A tryptophan sits among the alanine-rich helices of this site, its broad ring surrounded by small nonpolar side chains and a scattering of charges. It belongs to our target, a tetracycline repressor-like C-terminal domain-containing protein from Actinomycetota.

Here is the target: MDVTGGGQGHTDTGEPRQTRARRGRPRDPGVDTAIRAATLDLLGEIGYARFVPEVPDTGTLPADMRVFLTALLRAREAASRALSAVTGEIASNPELRAAWRHGVAGALTGCLRTIVSHAVERGELPPDSDVELLAQLPLSLLQNWRQSHDERPDEAVVERIVAQFYTPR

And here is the starting minibinder, 75 residues long: MSLLERLSEVLDSKLSKEEKKEAVEEILEEFSKEYGPFPKEFRDGIEELFDIGSIFADLFLASIAIYVAYILKKR

In silico complex, binder last:
């Protein structure tokens, strides 16, 4: 999954589409809108607060971030293989791909916020640290890396991120 | 209850990792009876995601829900 996008913010018009009473050709615009709304609804329910028990809490920020980002790279590979096995159409539909990426990024940022918050609570970071910015940083860097290098980031990139930004001095 | 609603209920549940995995397998089996079996790579991927971490499995299950919704649109 390597498409950048801000789809959820662009679709918050507050005007849901209704397609129930219609039968039309494949790709009916009303049906597409309903599917997109259901998808965003489902992705919004994933909410990162319920993942707190599974977030790494090994005692230090560099270790927690390393464990999480390494698992993230492995999970992206496994998901990519699984999705390729069942659907080329989702991979080729930019609107669905953008909406999916936006929801996934939100959930992952929530987990990262928890990791950073634990580091503040442990005293590894100042109490006035910008937790939200630190939480958003790894995904932003990994996404930009892919665009800038035309290659997927690997564990070496994770180590560089951790050493540079999540290893207090 | 539709397949999409059942997947949504599992994703929003407080079930353990193993309980979620079992619930998902049951849902996919029912879907397979109507639409044919899922490829081995797809099922192996779901199992691998649960082994890596529950959050990653949940994100992939949301992808399945999108796929199911898309298939239903195409009928």
């Amino acid at each position: 999954m390597d498409v950048t996008g801000g789809g959820q913010g662009h679709t918050d018009t507050g005007e849901p589409r209704q397609t129930r009473a219609r039968r039309g050709r494949p790709r009916d615009p009303g049906v597409d809108t309903a599917i997109r709304a259901a998808t965003l609804d489902l992705l919004g329910e994933i909410g990162y607060a319920r993942f707190v028990p599974e977030v790494p809490d090994t005692g230090t920020l560099p270790a927690d971030m390393r464990v999480f980002l390494t698992a993230l790279l492995r999970a992206r590979e496994a998901a990519s293989r699984a999705l390729s096995a069942v659907t080329g159409e989702i991979a080729s539909n930019p609107e669905l791909r953008a909406a999916w990426r936006h929801g996934v990024a939100g959930a992952l940022t929530g987990c990262l916020r928890t990791i950073v918050s634990h580091a503040v609570e442990r005293g590894e970071l100042p109490p006035d640290s910008d937790v939200e910015l630190l939480a958003q940083l790894p995904l932003s860097l990994l996404q930009n890396w892919r665009q800038s290098h035309d290659e997927r980031p690997d564990e070496a990139v994770v180590e560089r991120i951790v050493a540079q930004f999540y290893t207090p001095r | 209850m539709s397949l999409l609603e059942r997947l949504s209920e599992v994703l929003d549940s407080k079930l353990s990792k193993e309980e979620k995995k079992e619930a998902v397998e049951e849902i996919l089996e029912e879907f397979s009876k109507e639409y044919g079996p899922f490829p081995k790579e797809f099922r192996d991927g779901i199992e691998e995601l649960f082994d890596i971490g529950s959050i990653f499995a949940d994100l992939f299950l949301a992808s399945i829900a999108i796929y199911v919704a898309y298939i239903l649109k195409k009928r």

Every structure and outcome we discuss comes from a computer model's assessment of the interface, and none is measured. The starting design, which the model cannot place with confidence, is our initial running best.

We begin with Ser8Arg + Leu11Ile in the binder's first helix, and this candidate scores above the start. A pose emerges: Arg8 lies against the target's Leu42 and forms a salt bridge with its Glu45, while Ile11 meets target Ile46 and makes a backbone hydrogen bond to Arg50. Charge pairing and nonpolar packing may both help. We carry both replacements forward.

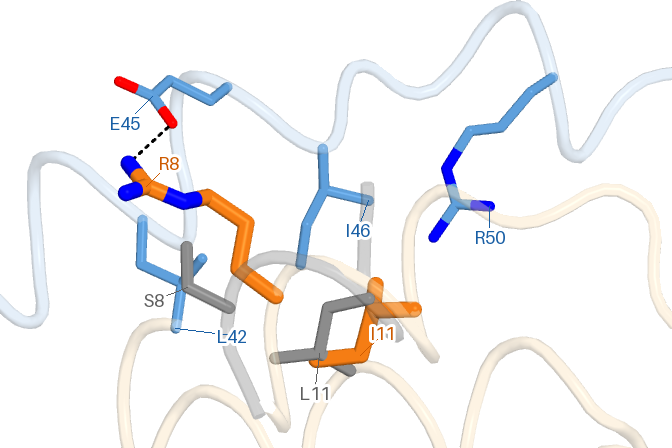
Ser8Arg + Leu11Ile near target Leu42, Glu45, Ile46 and Arg50, with old side chains gray, new ones orange and target residues blue. These views use one predicted model apiece and draw its polar contacts as dashes; the text goes by what most predictions agree on, which may be fewer bonds.

Phe60Lys + Ser63Gly, in the fourth helix, scores far below the running best. Phe60 rested on the target's Ala79 and Ala82, and Ser63 on its tryptophan, Trp100; now no reliable pose remains. A charge facing alanines could be responsible, as could a helix-loosening glycine.

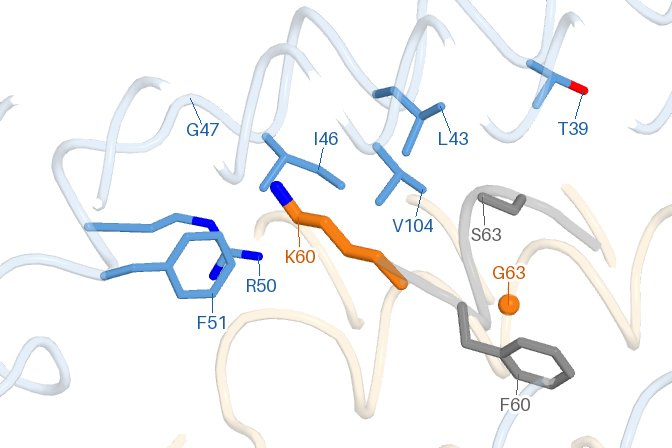
Phe60Lys + Ser63Gly overlaid on the earlier pose, with target Leu43, Ile46, Phe51 and Val104.

With Pro39Leu, the candidate falls far below the running best. This loop proline touched the target's Ala85 and Val86, and with leucine the model loses the pose. Since both are nonpolar, proline's compact shape or its restraint on the backbone probably matters.

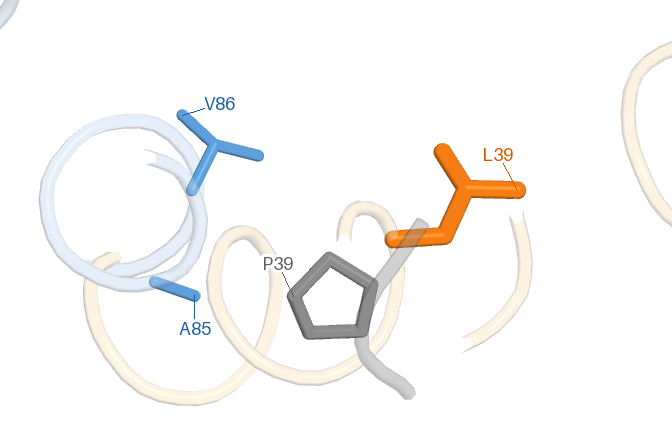
Pro39Leu overlaid on the earlier pose, beside target Ala85 and Val86.

Glu41Gln + Lys73His scores below the running best. Position 41 still grazes the target's Ala82 and Ala85, and position 73 still meets its Val31. Elsewhere, binder Phe56 gains target Phe68, while binder Ser54 loses a backbone hydrogen bond to target Glu54. These contacts offer no clear explanation.

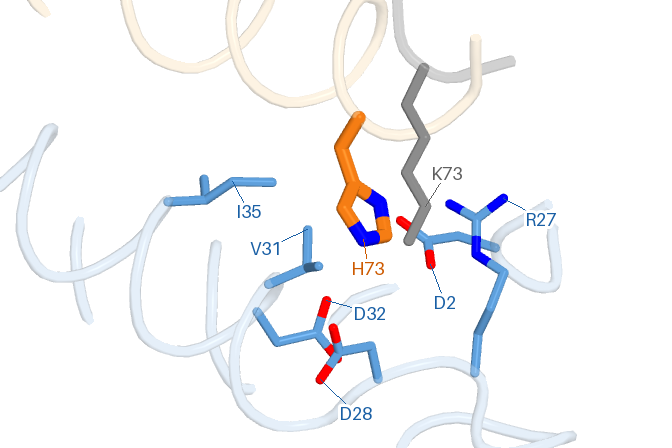
Lys73His with target Arg27, Val31, Asp32 and Ile35.

Next comes Leu49Tyr, which lands far below the running best. From the third helix, leucine covered the target's Ala75, Ala78 and Ala79; tyrosine leaves the placement uncertain. Alanines let a partner helix come close, so there may be no room for a long ring with a polar tip.

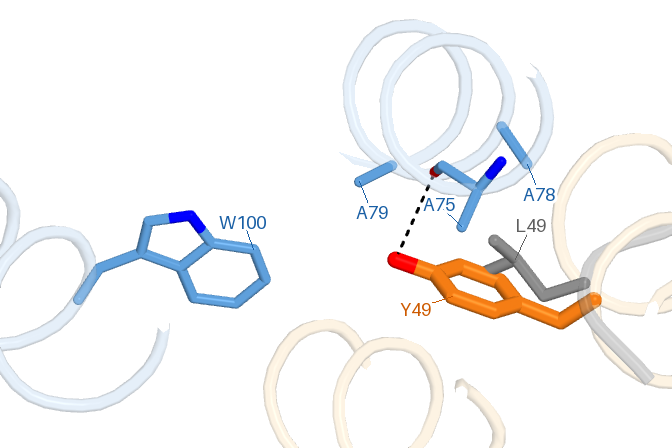
Leu49Tyr with target Ala75, Ala78, Ala79 and Trp100.

Phe42Arg + Ser54Asn scores far below the running best. Phe42, in the third helix, lay against the target's Ala82 and Val86, and loop residue Ser54 hydrogen-bonded to its Glu54. No dependable pose survives. Arginine seems ill suited to that nonpolar patch, though either replacement could contribute.

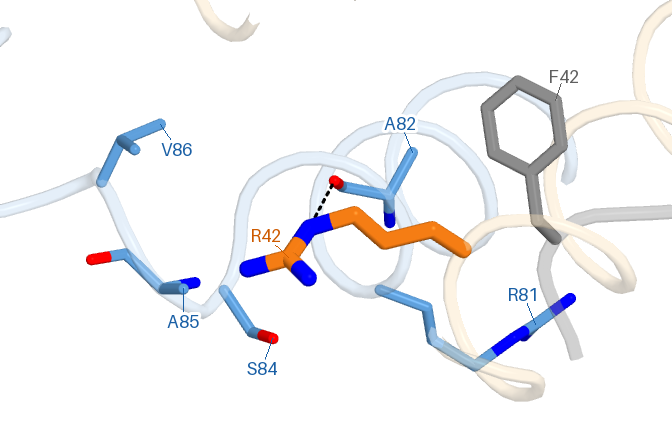
Phe42Arg with target Arg81, Ala82, Ala85 and Val86.

Phe42Tyr, on its own, also comes in far below the running best. One added hydroxyl is enough to unsettle the pose that held the ring against target Ala82 and Val86. The space around this ring appears intolerant of extra length or polarity.

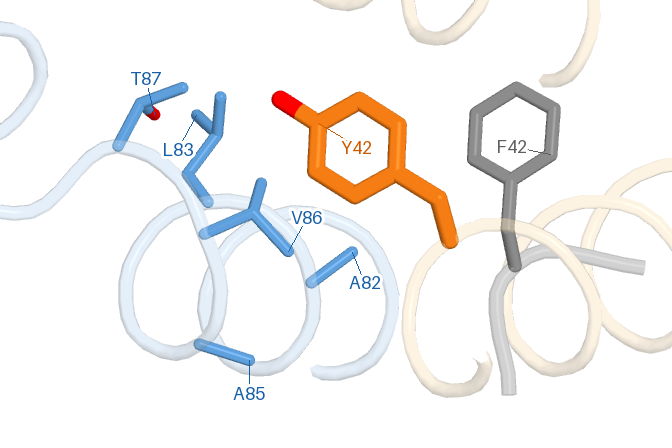
Phe42Tyr with target Ala82, Leu83, Ala85 and Val86.

The candidate Tyr67Val + Lys73Asn scores about level with the running best. As the pose shifts, position 67 exchanges the target's Val86 and Ile90 for its Leu43 and Leu83, and position 73 moves from target Val31 to Ile35. One set of contacts seems to substitute for another, and we keep neither replacement.

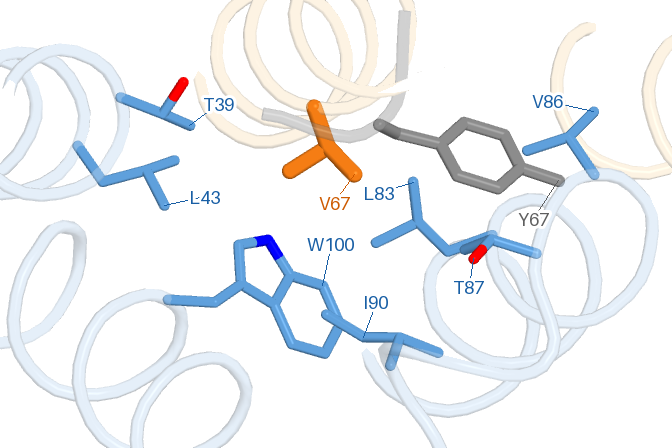
Tyr67Val with target Leu43, Leu83, Val86 and Ile90.

Ile55Pro + Asp58Thr scores far above the running best. Both positions previously touched the target's Phe51. In a shifted pose, Pro55 and neighboring Phe56 meet target Phe68, while Thr58 reaches target Ile46 and Ala107. Binder Glu48 also gains a salt bridge to target Arg74, although Pro39 loses its contacts. Proline may stiffen the loop before the fourth helix, and threonine removes a charge from nonpolar surroundings. We cannot divide the credit, and both join the running best.

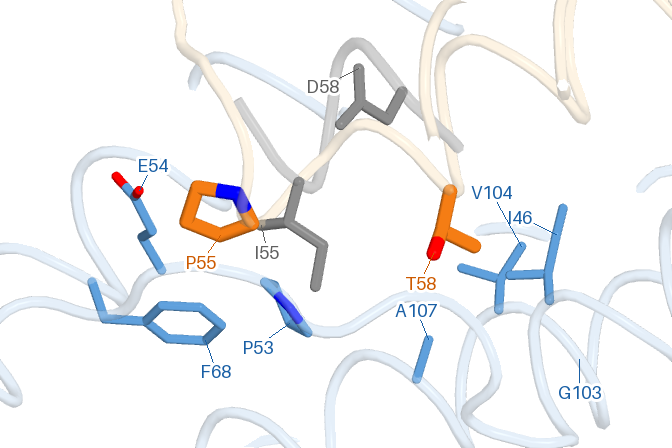
Ile55Pro + Asp58Thr with target Ile46, Glu54, Phe68 and Ala107.

For Ile66Leu + Tyr70Lys, the result is below the running best. The pose shifts, with Leu66 retaining the target's Leu83, Ile90 and Trp100 and adding Leu96. Lys70 keeps tyrosine's partners, target Val86 and Glu89, and hydrogen-bonds to the Ala85 backbone. The added contacts do not explain the decline; perhaps the original shapes fit better.

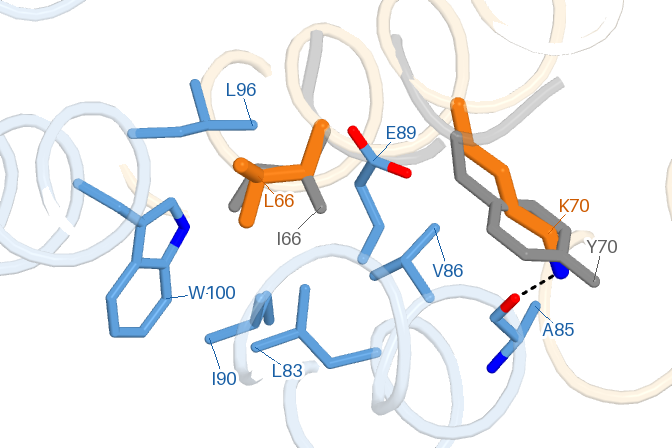
Ile66Leu + Tyr70Lys with target Leu83, Val86, Glu89, Ile90 and Trp100.

Gly45Thr scores far below the running best. Glycine only brushed the target's Ala78, Arg81 and Ala82, whereas threonine presses against them. The pose moves, and binder Ser54 loses its hydrogen bond to the target's Glu54 backbone. The absence of a side chain probably lets the third helix sit close.

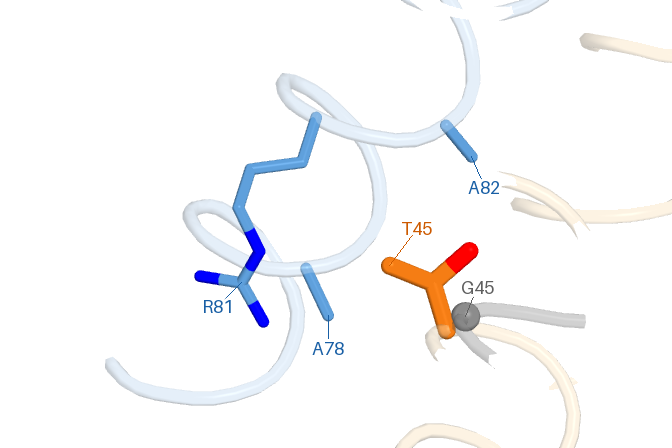
Gly45Thr facing target Ala78, Arg81 and Ala82.

Now take Phe42Ile + Ile71Leu, which ends up far below the running best, without a trustworthy pose. Phe42 was touching the target's Ala82, while Ile71 had no consistent partner on the target. That makes the missing ring the likelier cause, though the pair leaves it unproven.

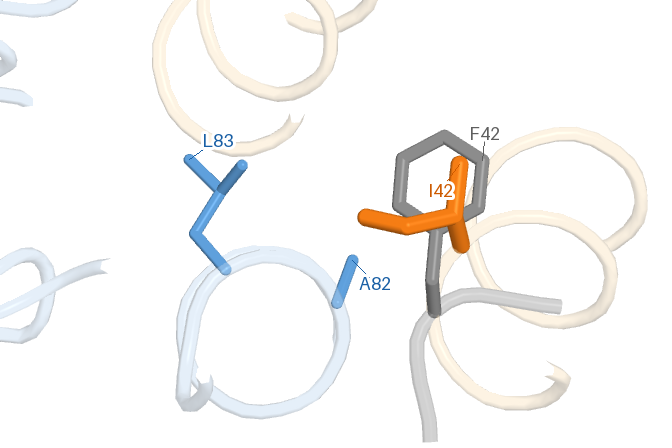
Phe42Ile overlaid on the earlier pose, beside target Ala82 and Leu83.

Asp12Asn + Ser54Pro roughly ties the running best. Position 12, in the first helix, remains on the fringe near the target's Phe51. Proline gives up serine's hydrogen bond to the target's Glu54 backbone, suggesting that this bond is dispensable here. Neither replacement is kept.

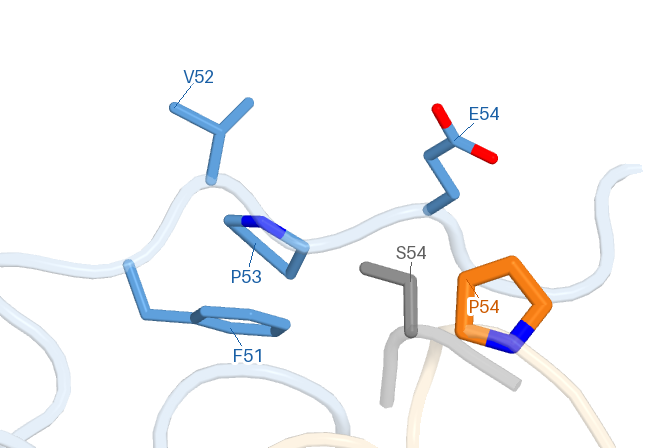
Ser54Pro beside target Phe51, Val52, Pro53 and Glu54.

Phe42Leu + Pro55Ala scores far below the running best. Yet Leu42 keeps the target's Ala82 and adds Val86, and Ala55 still touches its Phe68. Binder Glu5 does come near target Glu45, a possible repulsion. Losing the ring or loosening the loop could also cost more than the contacts reveal.

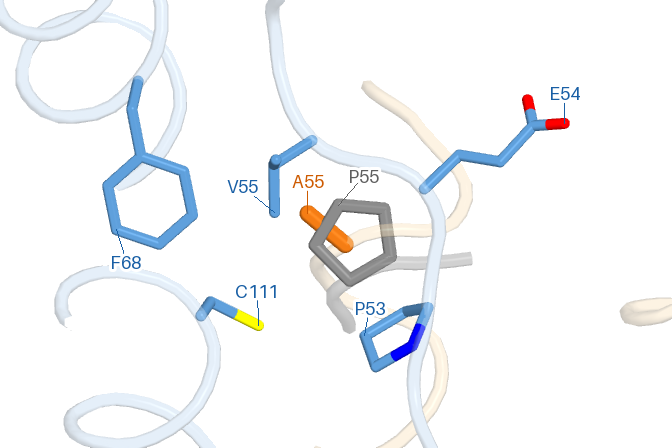
Pro55Ala with target Pro53, Glu54, Phe68 and Cys111.

With Asp44Met + Tyr70Leu, the candidate scores on a par with the running best. Methionine lies along the target's Arg81, which aspartate hardly reached. Leu70 keeps target Val86 and trades Glu89 for Ile35. Both positions seem to allow some variation in this pose, and the running best stands.

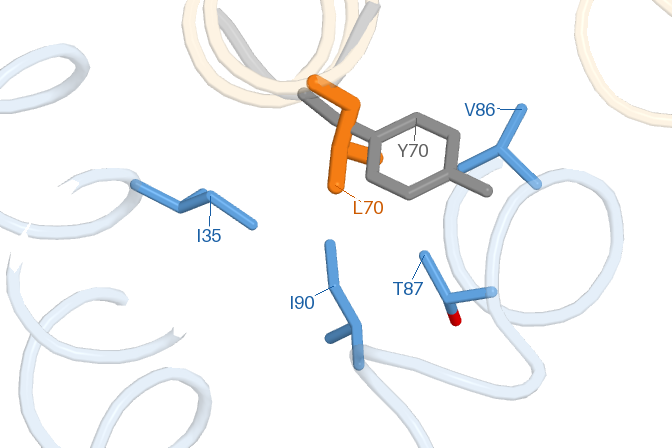
Tyr70Leu with target Ile35, Val86 and Ile90, the old binder overlaid on the new pose.

Ala69Leu lifts the candidate above the running best. Alanine scarcely reached the target's Thr39; leucine extends from the fourth helix to Thr39, Leu40 and Leu96, apparently filling spare nonpolar space. As the pose adjusts, binder Tyr35 gains a hydrogen bond to target Asp32, while binder Leu59 and Ala62 leave the target's Trp100. We carry Leu69 forward.

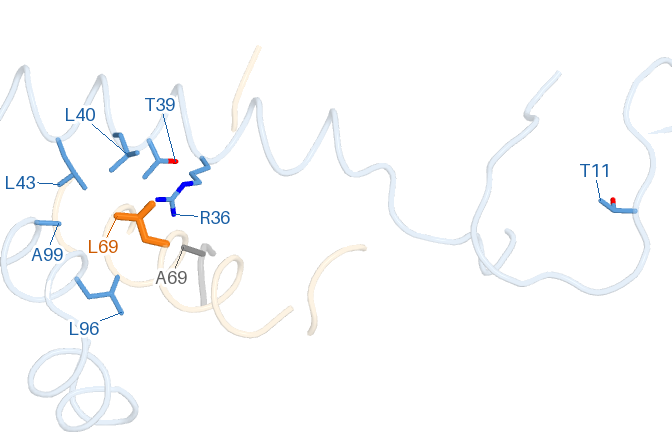
Ala69Leu with target Thr39, Leu40, Leu43 and Leu96.

Arg8Trp + Asp44Phe scores far below the running best. Trp8 spreads over the target's Leu42, Glu45, Ile46, Arg50 and Phe51, and Phe44 rests on its Arg81. But two salt bridges disappear: Arg8's to target Glu45, and the one Asp44 makes to target Arg81 in the current pose. Binder Glu41 picks up a bridge to Arg81, yet that and the wider packing apparently fail to compensate.

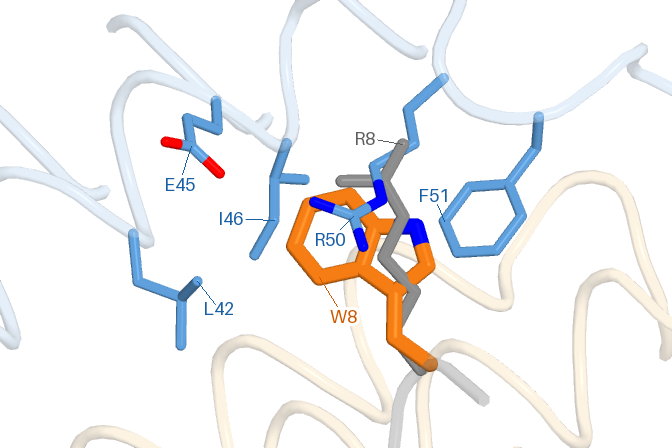
Arg8Trp with target Leu42, Glu45, Ile46, Arg50 and Phe51.

The best design overall therefore carries Ser8Arg + Leu11Ile + Ile55Pro + Asp58Thr + Ala69Leu. It scores far above the start, with a confidently predicted interface.

Its sequence is: MSLLERLREVIDSKLSKEEKKEAVEEILEEFSKEYGPFPKEFRDGIEELFDIGSPFATLFLASIAIYVLYILKKR

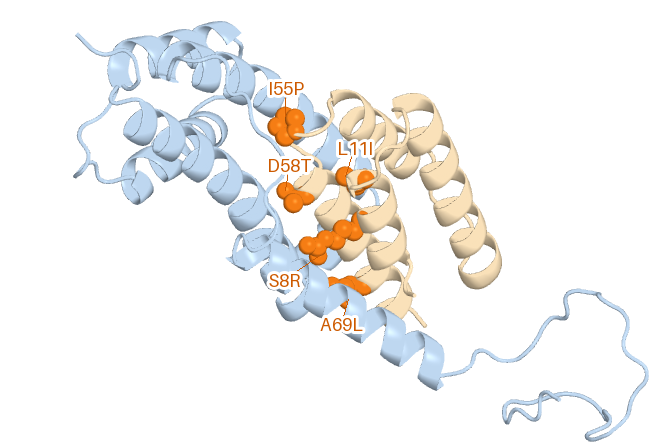
The final complex, with the target pale blue, the binder pale orange and side chains that differ from the start as orange spheres.

So what does this target want? The predictions favor a close nonpolar fit from the binder's third and fourth helices. Along the target's alanines, from Ala75 to Ala82, they favor phenylalanine at binder position 42, glycine at 45 and leucine at 49. The binder's Pro55 and Phe56 cover target Phe68, and uncharged Thr58 sits by target Ile46 and Phe51. Binder Ile66 meets target Trp100, and position 69 prefers leucine to alanine against target Thr39, Leu40 and Leu96.

Around that core, the modelled interface pairs opposite charges: binder Arg8, Asp44, Glu48 and Lys73 with target Glu45, Arg81, Arg74 and Glu89, respectively. The predictions argue against adding bulk at 45 or 49, replacing Phe42, swapping Pro39 for leucine, or trading the charges at 8 and 44 together for aromatic rings. They favor a larger side chain where there appears to be room for it, as at 69, and small or precisely shaped ones where the helices already meet.